Antibody Fv variants against L-serine dehydratase

Target, L-serine dehydratase from Bacillota (possibly a single domain): MREYSVFDILGPIMIGPSSSHTAGAARLGKEARNIVGDDFKAIKFYLHGSFAETYKGHGTDRALVAGALGMEPDDEKLRDALNIAKEKGIDIEFIPTDLGEDKHPNTVKMIFTKNDGSEVEVLGSSIGGGNIQIL

Starting heavy chain (HC) and light chain (LC), each numbered sequentially: VH: QVQLVQSGAEVKKPGSSVKVSCKASGGTYWYYDTHWVRQAPGQGLEWMGGIDGYNGKADYNQRFKGRVTITADESTSTAYMELSSLRSEDTAVYYCAREDDLDYLEYTIAYWGQGTLVTVSS VL: DIVMTQTPLSLSVTPGQPASISCRSSQSLQYDDLSANLHWYLQKPGQSPQLLIYFVSNRASGVPDRFSGSGSGTDFTLKISRVEAEDVGVYYCMQEQMRRLTFGQGTKLEIK

Modelled complex:
């Protein structure tokens, strides 16, 4: 477990190793779930900028999936999100991409494939301090 | 504790191929990236490529693209690296290396295999 | 690709004296509030590399507290407060971006 100083709690929300790449990512996934519903069988994550550069080492991938599975950013099961998705038969893919110069570097496009085969797109950014913006 | 055990040393002729295996035991194996890193005699460490344990997709150092193929077999907890069109300058020790979660959601290379010497000589 | 440059490439140290190794990246490794994805490995003679320091400053399990790491942006340092005979070997910094790894050239530490 990463050690946190007393100053880690002075920000708006400090959950996991990073508010912008972990807690914000989990919130993005969860908000996408709120929009899409829970009846999906696959998610493609198109990662832009900083998310594309850093997602593996800081667990942004697990955070995004955990949120899409309904977990809160502080859920202890967050590290197991990929296992849980596989157990539920949900296909997960991460695709570094360029979404354009006008996008915040912490931007992800999430394409959910619903159980009926239809697709729903959610585009969002983690804009600092654990805050998110759906675009 | 995770242990990575590699296949034994090989002597190869130029133009041939070599396939090195890396078997993981202990701990949770899949869902972690496995990387291949080589070290020519007296030289430093050179990354060759890696494979995503979750989906089996590999990425390669551009210097080896087209000659290296990295695969994994989840059922045997084994990763493979195959290097084709061997040259004398491919003589090196080849390491597999695997990431782990060293702190809550902080991942980096934590385990290394024992290395496999591949000697390419005519 | 990111280039990692270590200095010095060779270091000869009297036992009990400190040692310092620098690692510079060709571009910043800092993103928002993240610790840089910058790590240090030790390869003792005849052995595989072993993790020493992860994410700039965290000691791996079993690593003595005489080893410390620091830095930010493009400049990172590994320090050994009192070098011991068991510390001989080659030290590598390593960075990861987009699941791709780059090692520094290595710094060979020897005992005088």
């Amino acid at each position: 477990m990463r050690e946190y100083s007393v100053f880690d709690i002075l920000g708006p929300i400090m959950i996991g190793p990073s508010s912008s790449h972990t807690a914000g990512a989990a919130r993005l996934g969860k908000e996408a779930r709120n929009i899409v519903g829970d009846d999906f069988k696959a998610i493609k994550f198109y990662l832009h900028g900083s998310f594309a550069e850093t997602y593996k080492g800081h667990g942004t991938d697990r955070a995004l999936v955990a949120g899409a599975l309904g977990m809160e950013p502080d859920d202890e099961k967050l590290r197991d999100a990929l296992n849980i998705a596989k157990e539920k038969g949900i296909d997960i893919e991460f695709i570094p991409t360029d979404l354009g110069e006008d996008k915040h570097p912490n931007t992800v496009k999430m394409i959910f494939t619903k159980n009926d085969g239809s697709e729903v797109e959610v585009l969002g950014s983690s804009i600092g301090g654990g805050n998110i913006q759906i675009l | 504790q995770v242990q990575l055990v590699q296949s034994g040393a090989e002597v190869k002729k130029p133009g041939s191929s070599v396939k090195v295996s890396c078997k993981a035991s202990g701990g949770t194996y899949w869902y972690y990236d496995t990387h291949w890193v080589r070290q020519a005699p007296g030289q430093g460490l050179e990354w060759m490529g890696g494979i995503d344990g979750y989906n089996g997709k590999a990425d390669y150092n551009q210097r080896f693209k087209g000659r290296v193929t990295i695969t994994a077999d989840e059922s045997t907890s084994t990763a493979y690296m195959e290097l084709s069109s061997l040259r004398s300058e491919d003589t090196a020790v080849y390491y597999c290396a695997r990431e782990d979660d060293l702190d809550y959601l902080e991942y980096t290379i934590a385990y290394w295999g024992q290395g496999t010497l591949v000697t390419v000589s005519s | 690709d990111i280039v990692m440059t270590q200095t010095p490439l060779s270091l000869s140290v009297t036992p009990g004296q400190p040692a310092s190794i620098s690692c510079r990246s060709s571009q910043s490794l800092q993103y928002d509030d993240l610790s840089a994805n910058l790590h240090w490995y030790l390869q003792k003679p005849g052995q595989s590399p072993q993790l020493l320091i992860y994410f700039v400053s965290n000691r791996a399990s079993g690593v003595p507290d005489r080893f410390s790491g620091s830095g930010s942006g493009t400049d990172f340092t590994l320090k050994i407060s009192r070098v011991e005979a068991e510390d001989v070997g080659v030290y590598y910094c390593m960075q990861e971006q987009m699941r791709r790894l780059t090692f520094g050239q290595g710094t060979k530490l020897e005992i005088k």

Every structure and outcome here was computed, and none was confirmed by experiment.

Mutant 1. The replacements were HC W30→R/Y104→D. HC W30 had rested against target K86, while HC Y104 lay on target R79 and hydrogen-bonded to the backbone of target D75. In summary, predicted binding moved upward, and this became the parent sequence. HC R30 formed a salt bridge with target D80 and a backbone hydrogen bond to target R62, while HC D104 met target P17 and bonded to the backbone of target S18. Charged side chains may suit this polar surface better than large rings, though neither replacement was tested alone.

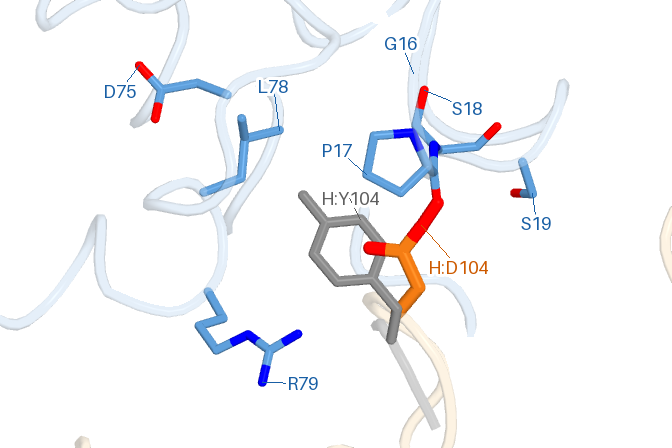
HC Y104→D near target P17, S18, D75 and R79, with the old side chain gray, the new one orange and target residues blue. Dashes in these pictures mark polar contacts in a single prediction; the text goes by what most predictions agree on, which may be fewer bonds.

Mutant 2. HC R30→L/LC L34→A changed the arginine paired with target D80 and a leucine lying against target H21, T54 and H58. The computed verdict was strongly detrimental, and the parent sequence stayed. The complex could not be modelled reliably, so the new contacts were unknown. Loss of a salt bridge, loss of nonpolar bulk, or both could have been responsible.

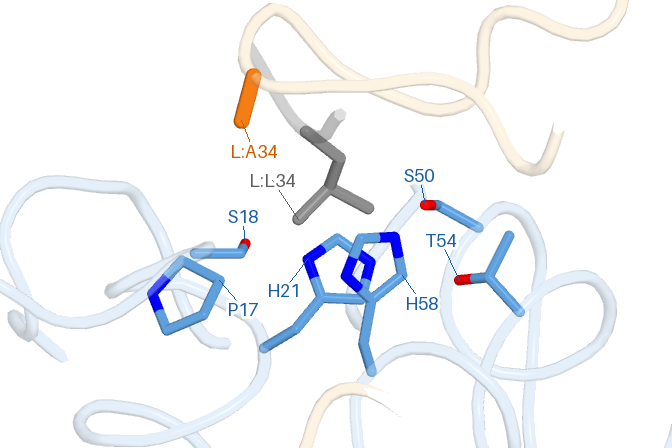
LC L34→A beside target H21, T54 and H58.

Mutant 3. LC S35→P altered a CDR-L1 serine whose backbone hydrogen-bonded to target H58. The bottom line was improved predicted binding, and the proline joined the parent sequence. Its ring settled against target H58. Because proline also restricts backbone motion, it may have steadied the loop while adding contact surface.

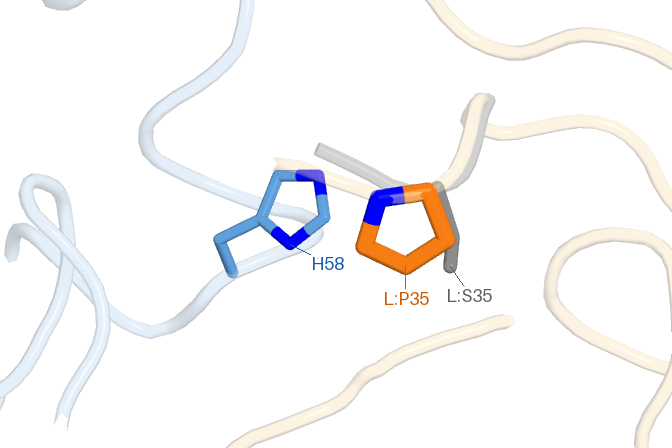
LC S35→P beside target H58.

Mutant 4. HC Y31→E replaced a CDR-H1 tyrosine that covered target L82, N83 and K86 and bonded through its backbone to target R62. Summed up briefly, the prediction was much worse, and the parent sequence was kept. The glutamate touched only target N83, and neighbouring HC Y29 and R30 lost backbone hydrogen bonds to the target. The broad ring probably seated the loop on this target helix in a way that a flexible acid could not, even with a lysine nearby.

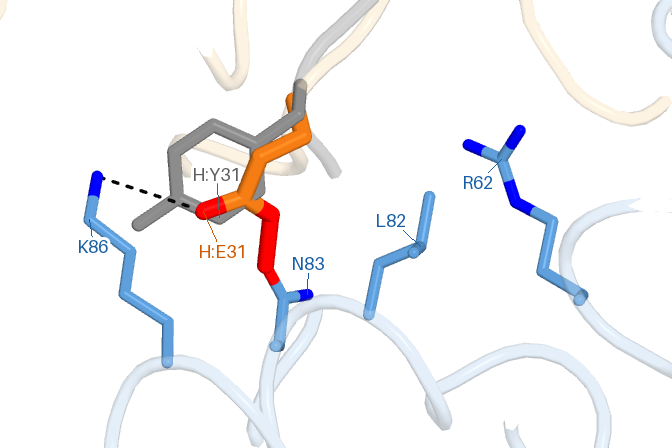
HC Y31→E with target R62, L82, N83 and K86.

Mutant 5. HC Y54→K/LC Q97→I changed a tyrosine nestled against target L82, K86 and I92 and a glutamine touching target E53. Predicted binding went sharply downward, and neither was retained. HC K54 made a salt bridge with target D91 and bonded to the backbone of target I92 but gave up the helix contacts, while LC I97 only grazed target E53. New polar bonds apparently did not repay the lost packing, although each replacement's share was unresolved.

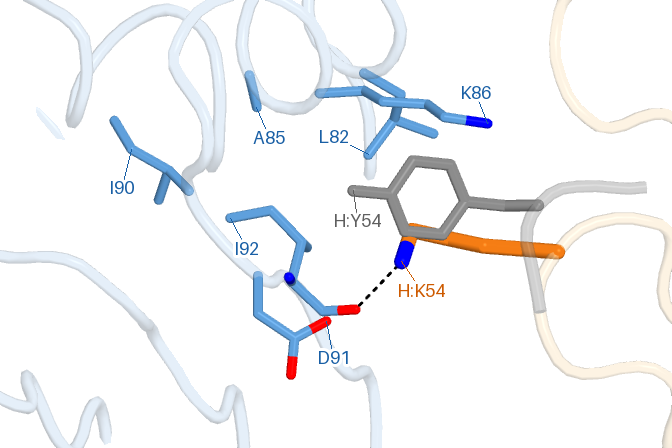
HC Y54→K among target L82, K86, D91 and I92.

Mutant 6. Next came HC L105→H/LC R99→K. HC L105 had leaned on target L78 and R79 and shared a backbone hydrogen bond with target G59; LC R99 had contacted target Y55 and K56. The variant was computed to be highly detrimental, leaving the parent sequence unchanged. HC H105 made only glancing contacts, and LC K99 kept target K56 but lost target Y55. The polar histidine may have fitted poorly beside a leucine, and lysine may have lacked arginine's reach.

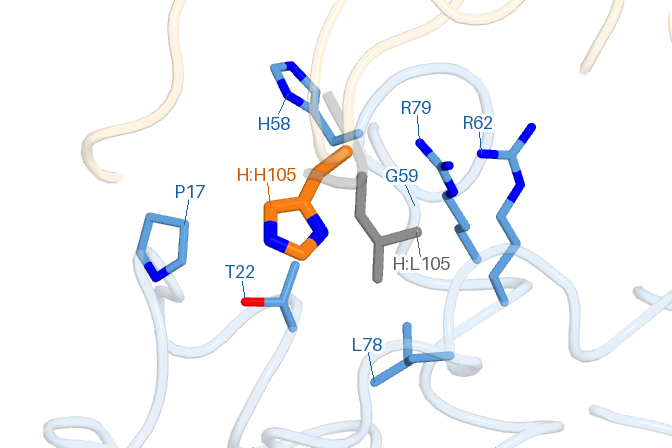
HC L105→H near target G59, R62, L78 and R79.

Mutant 7. HC Y32→F/D101→E changed a tyrosine that just brushed target R62 and an aspartate that formed a salt bridge with target R79. The upshot was better modelled binding, and both entered the parent sequence. HC F32 remained marginal, whereas HC E101 kept the bridge and also lay against target R79. Glutamate's extra methylene offered a plausible explanation, but the replacements were not separated, and contacts elsewhere were both gained and lost.

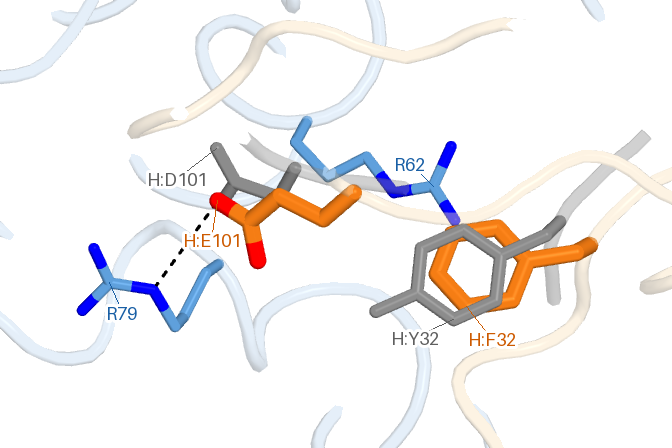
HC Y32→F/D101→E with target R62 and R79.

Mutant 8. HC N55→D/LC R99→M replaced an asparagine bonded to the backbone of target I92 and an arginine lying against the like-charged target K56. In two words, the prediction was far worse, so the parent sequence stood. HC D55 had no stable contact, adjacent HC Y54 lost hydrogen bonds, and LC M99 still touched target K56. Aspartate cannot donate a side-chain hydrogen bond as asparagine does, which may have unsettled CDR-H2. Any relief of charge repulsion was evidently insufficient.

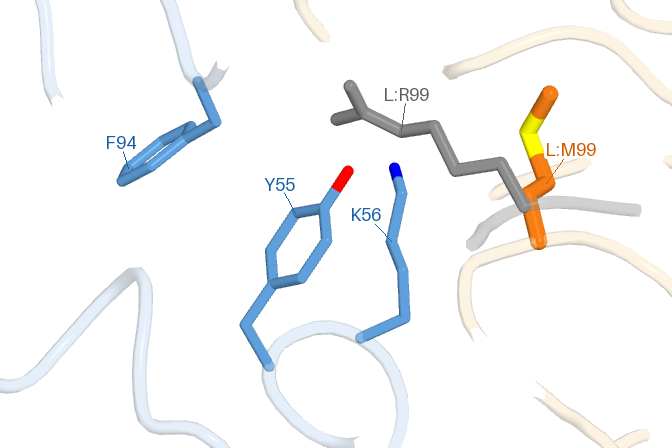
LC R99→M near target Y55, K56 and F94.

Mutant 9. HC R30→F, on its own, changed the arginine that bridged to target D80, lay along target R79 and bonded through its backbone to target R62. The direction of predicted binding was steeply downward, and the replacement was dropped. The phenylalanine found no lasting partner, and HC Y31 lost its contact with target L82. With tryptophan and leucine also belonging to lower-ranked designs, this position seemed to need arginine's charge pairing more than hydrophobic bulk.

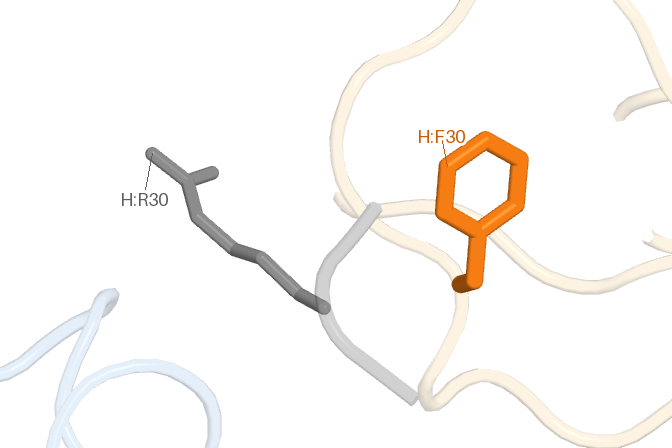
HC R30→F, with the previous binder superimposed on the new pose and no target residue near enough to draw.

Mutant 10. HC Y107→V/LC E96→D changed a tyrosine pressed against target G57 and R62 and a glutamate at the fringe of target K56. The modelled verdict was severely detrimental, and the parent sequence remained. HC V107 preserved the backbone hydrogen bond with target G57 but lost the packing, and LC D96 made no consistent contact. A short, branched side chain probably could not cover the ring's surface, though the shortened acid may also have mattered.

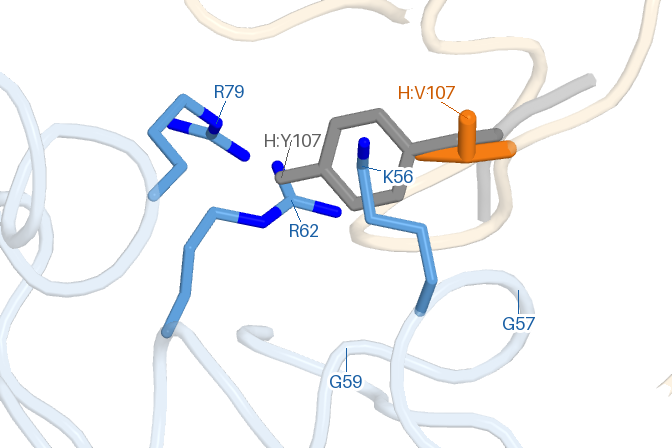
HC Y107→V near target K56, G57, G59 and R62.

Mutant 11. LC D32→T/E96→D altered an aspartate resting on target H21 and, again, the glutamate bordering target K56. The bottom line was much poorer expected binding, and neither was carried forward. Neither new residue engaged the target steadily, and LC hydrogen bonds rearranged, with LC N37 switching from target K56 to H58. That switch also accompanied LC E96→D in mutant 10, hinting at an indirect role for the glutamate without proving it.

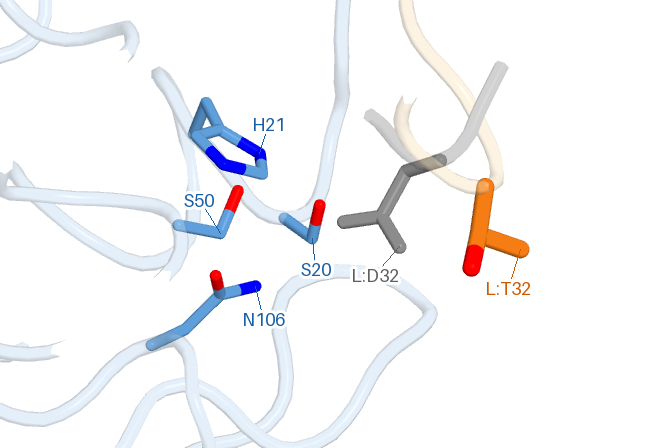
LC D32→T with target S20, H21, S50 and N106.

Mutant 12. LC E96→S/R99→V replaced two charged CDR-L3 residues, the first skimming target K56 and the second lying against it. Put briefly, the prediction was much worse, and the parent sequence was retained. Both smaller side chains lacked stable contacts, and some contacts from HC Y29, R30 and Y54 disappeared too. Long side chains here may have helped orient the whole Fv.

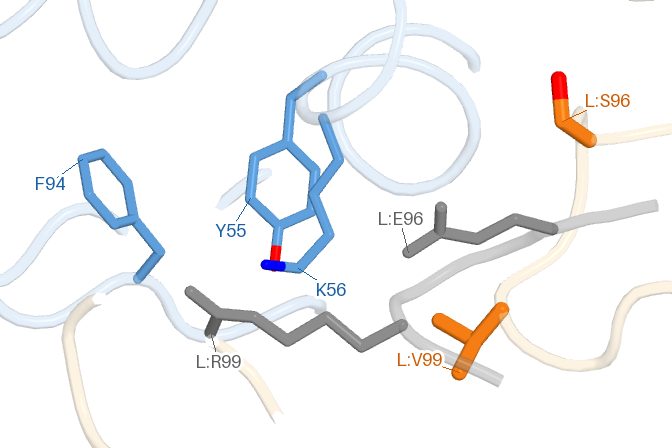
LC E96→S/R99→V near target Y55, K56 and F94.

Mutant 13. HC Y29→R/D104→S changed a tyrosine whose backbone bonded to target N83 and an aspartate that by now touched target I15 and bridged to target R79. Computed binding headed far downward, and the pair was set aside. HC R29 kept the backbone bond, but HC S104 scarcely reached target P17 and R79. The missing salt bridge was the most visible candidate cause, although the added arginine could have contributed.

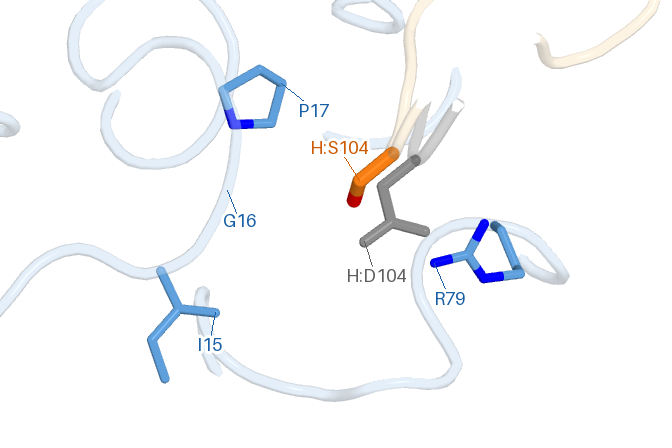
HC D104→S beside target I15, G16, P17 and R79.

Mutant 14. HC F32→G/LC R99→Q removed a ring that only brushed target R62 and changed the arginine against target K56. The predicted verdict was heavily detrimental, and the parent sequence held. HC G32 had no steady contact, LC Q99 still met target K56, and HC Y29 and R30 lost backbone hydrogen bonds. Glycine may have loosened CDR-H1. Every mutant lacking LC R99 also fared badly, but each carried a second replacement.

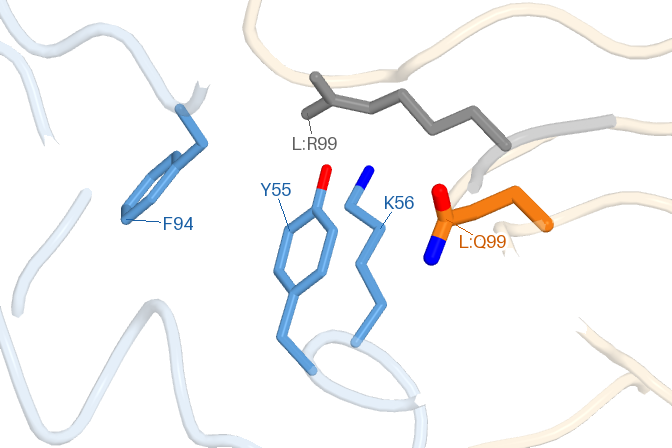
LC R99→Q near target Y55, K56 and F94.

The best design was mutant 7, predicted to bind far better than the start and carrying HC W30→R/Y32→F/D101→E/Y104→D and LC S35→P: VH: QVQLVQSGAEVKKPGSSVKVSCKASGGTYRYFDTHWVRQAPGQGLEWMGGIDGYNGKADYNQRFKGRVTITADESTSTAYMELSSLRSEDTAVYYCAREDELDDLEYTIAYWGQGTLVTVSS VL: DIVMTQTPLSLSVTPGQPASISCRSSQSLQYDDLPANLHWYLQKPGQSPQLLIYFVSNRASGVPDRFSGSGSGTDFTLKISRVEAEDVGVYYCMQEQMRRLTFGQGTKLEIK

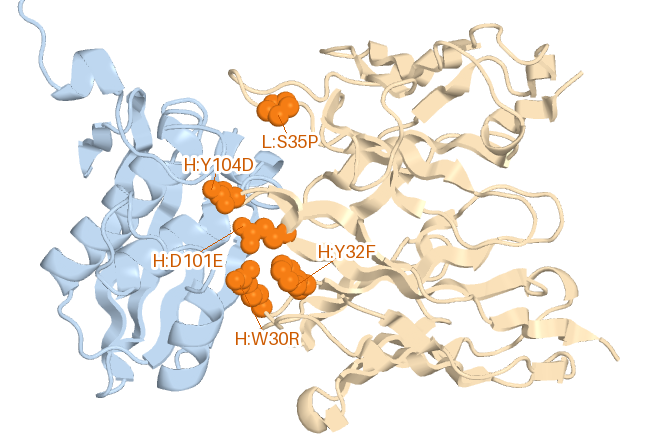
The whole final complex, with the target pale blue, the binder pale orange and side chains differing from the start as orange spheres.

For this target, the predictions favored matched charges: arginine at HC 30 for target D80, and acids at HC 101 and 104 for target R79. HC D33 and E99 also paired with target K56, and HC K57 with target E93, though these were never varied. Alongside the charges, they favored tyrosines at HC 31 and 54 on the target helix spanning L82 to K86, leucine at HC 105 by target L78, tyrosine at HC 107 over target G57 and R62, and leucine and proline at LC 34 and 35 around target H58.

The evidence was cleanest for HC R30, HC Y31 and LC P35, each isolated by a single replacement. Paired replacements supported the other tested positions more tentatively, along with keeping a hydrogen-bond donor at HC 55, a ring at HC 32, and LC D32, E96 and R99. The predictions generally disfavored trading well-packed side chains for small or charged ones, removing salt-bridge partners, and trimming residues merely because they made little direct contact with the target.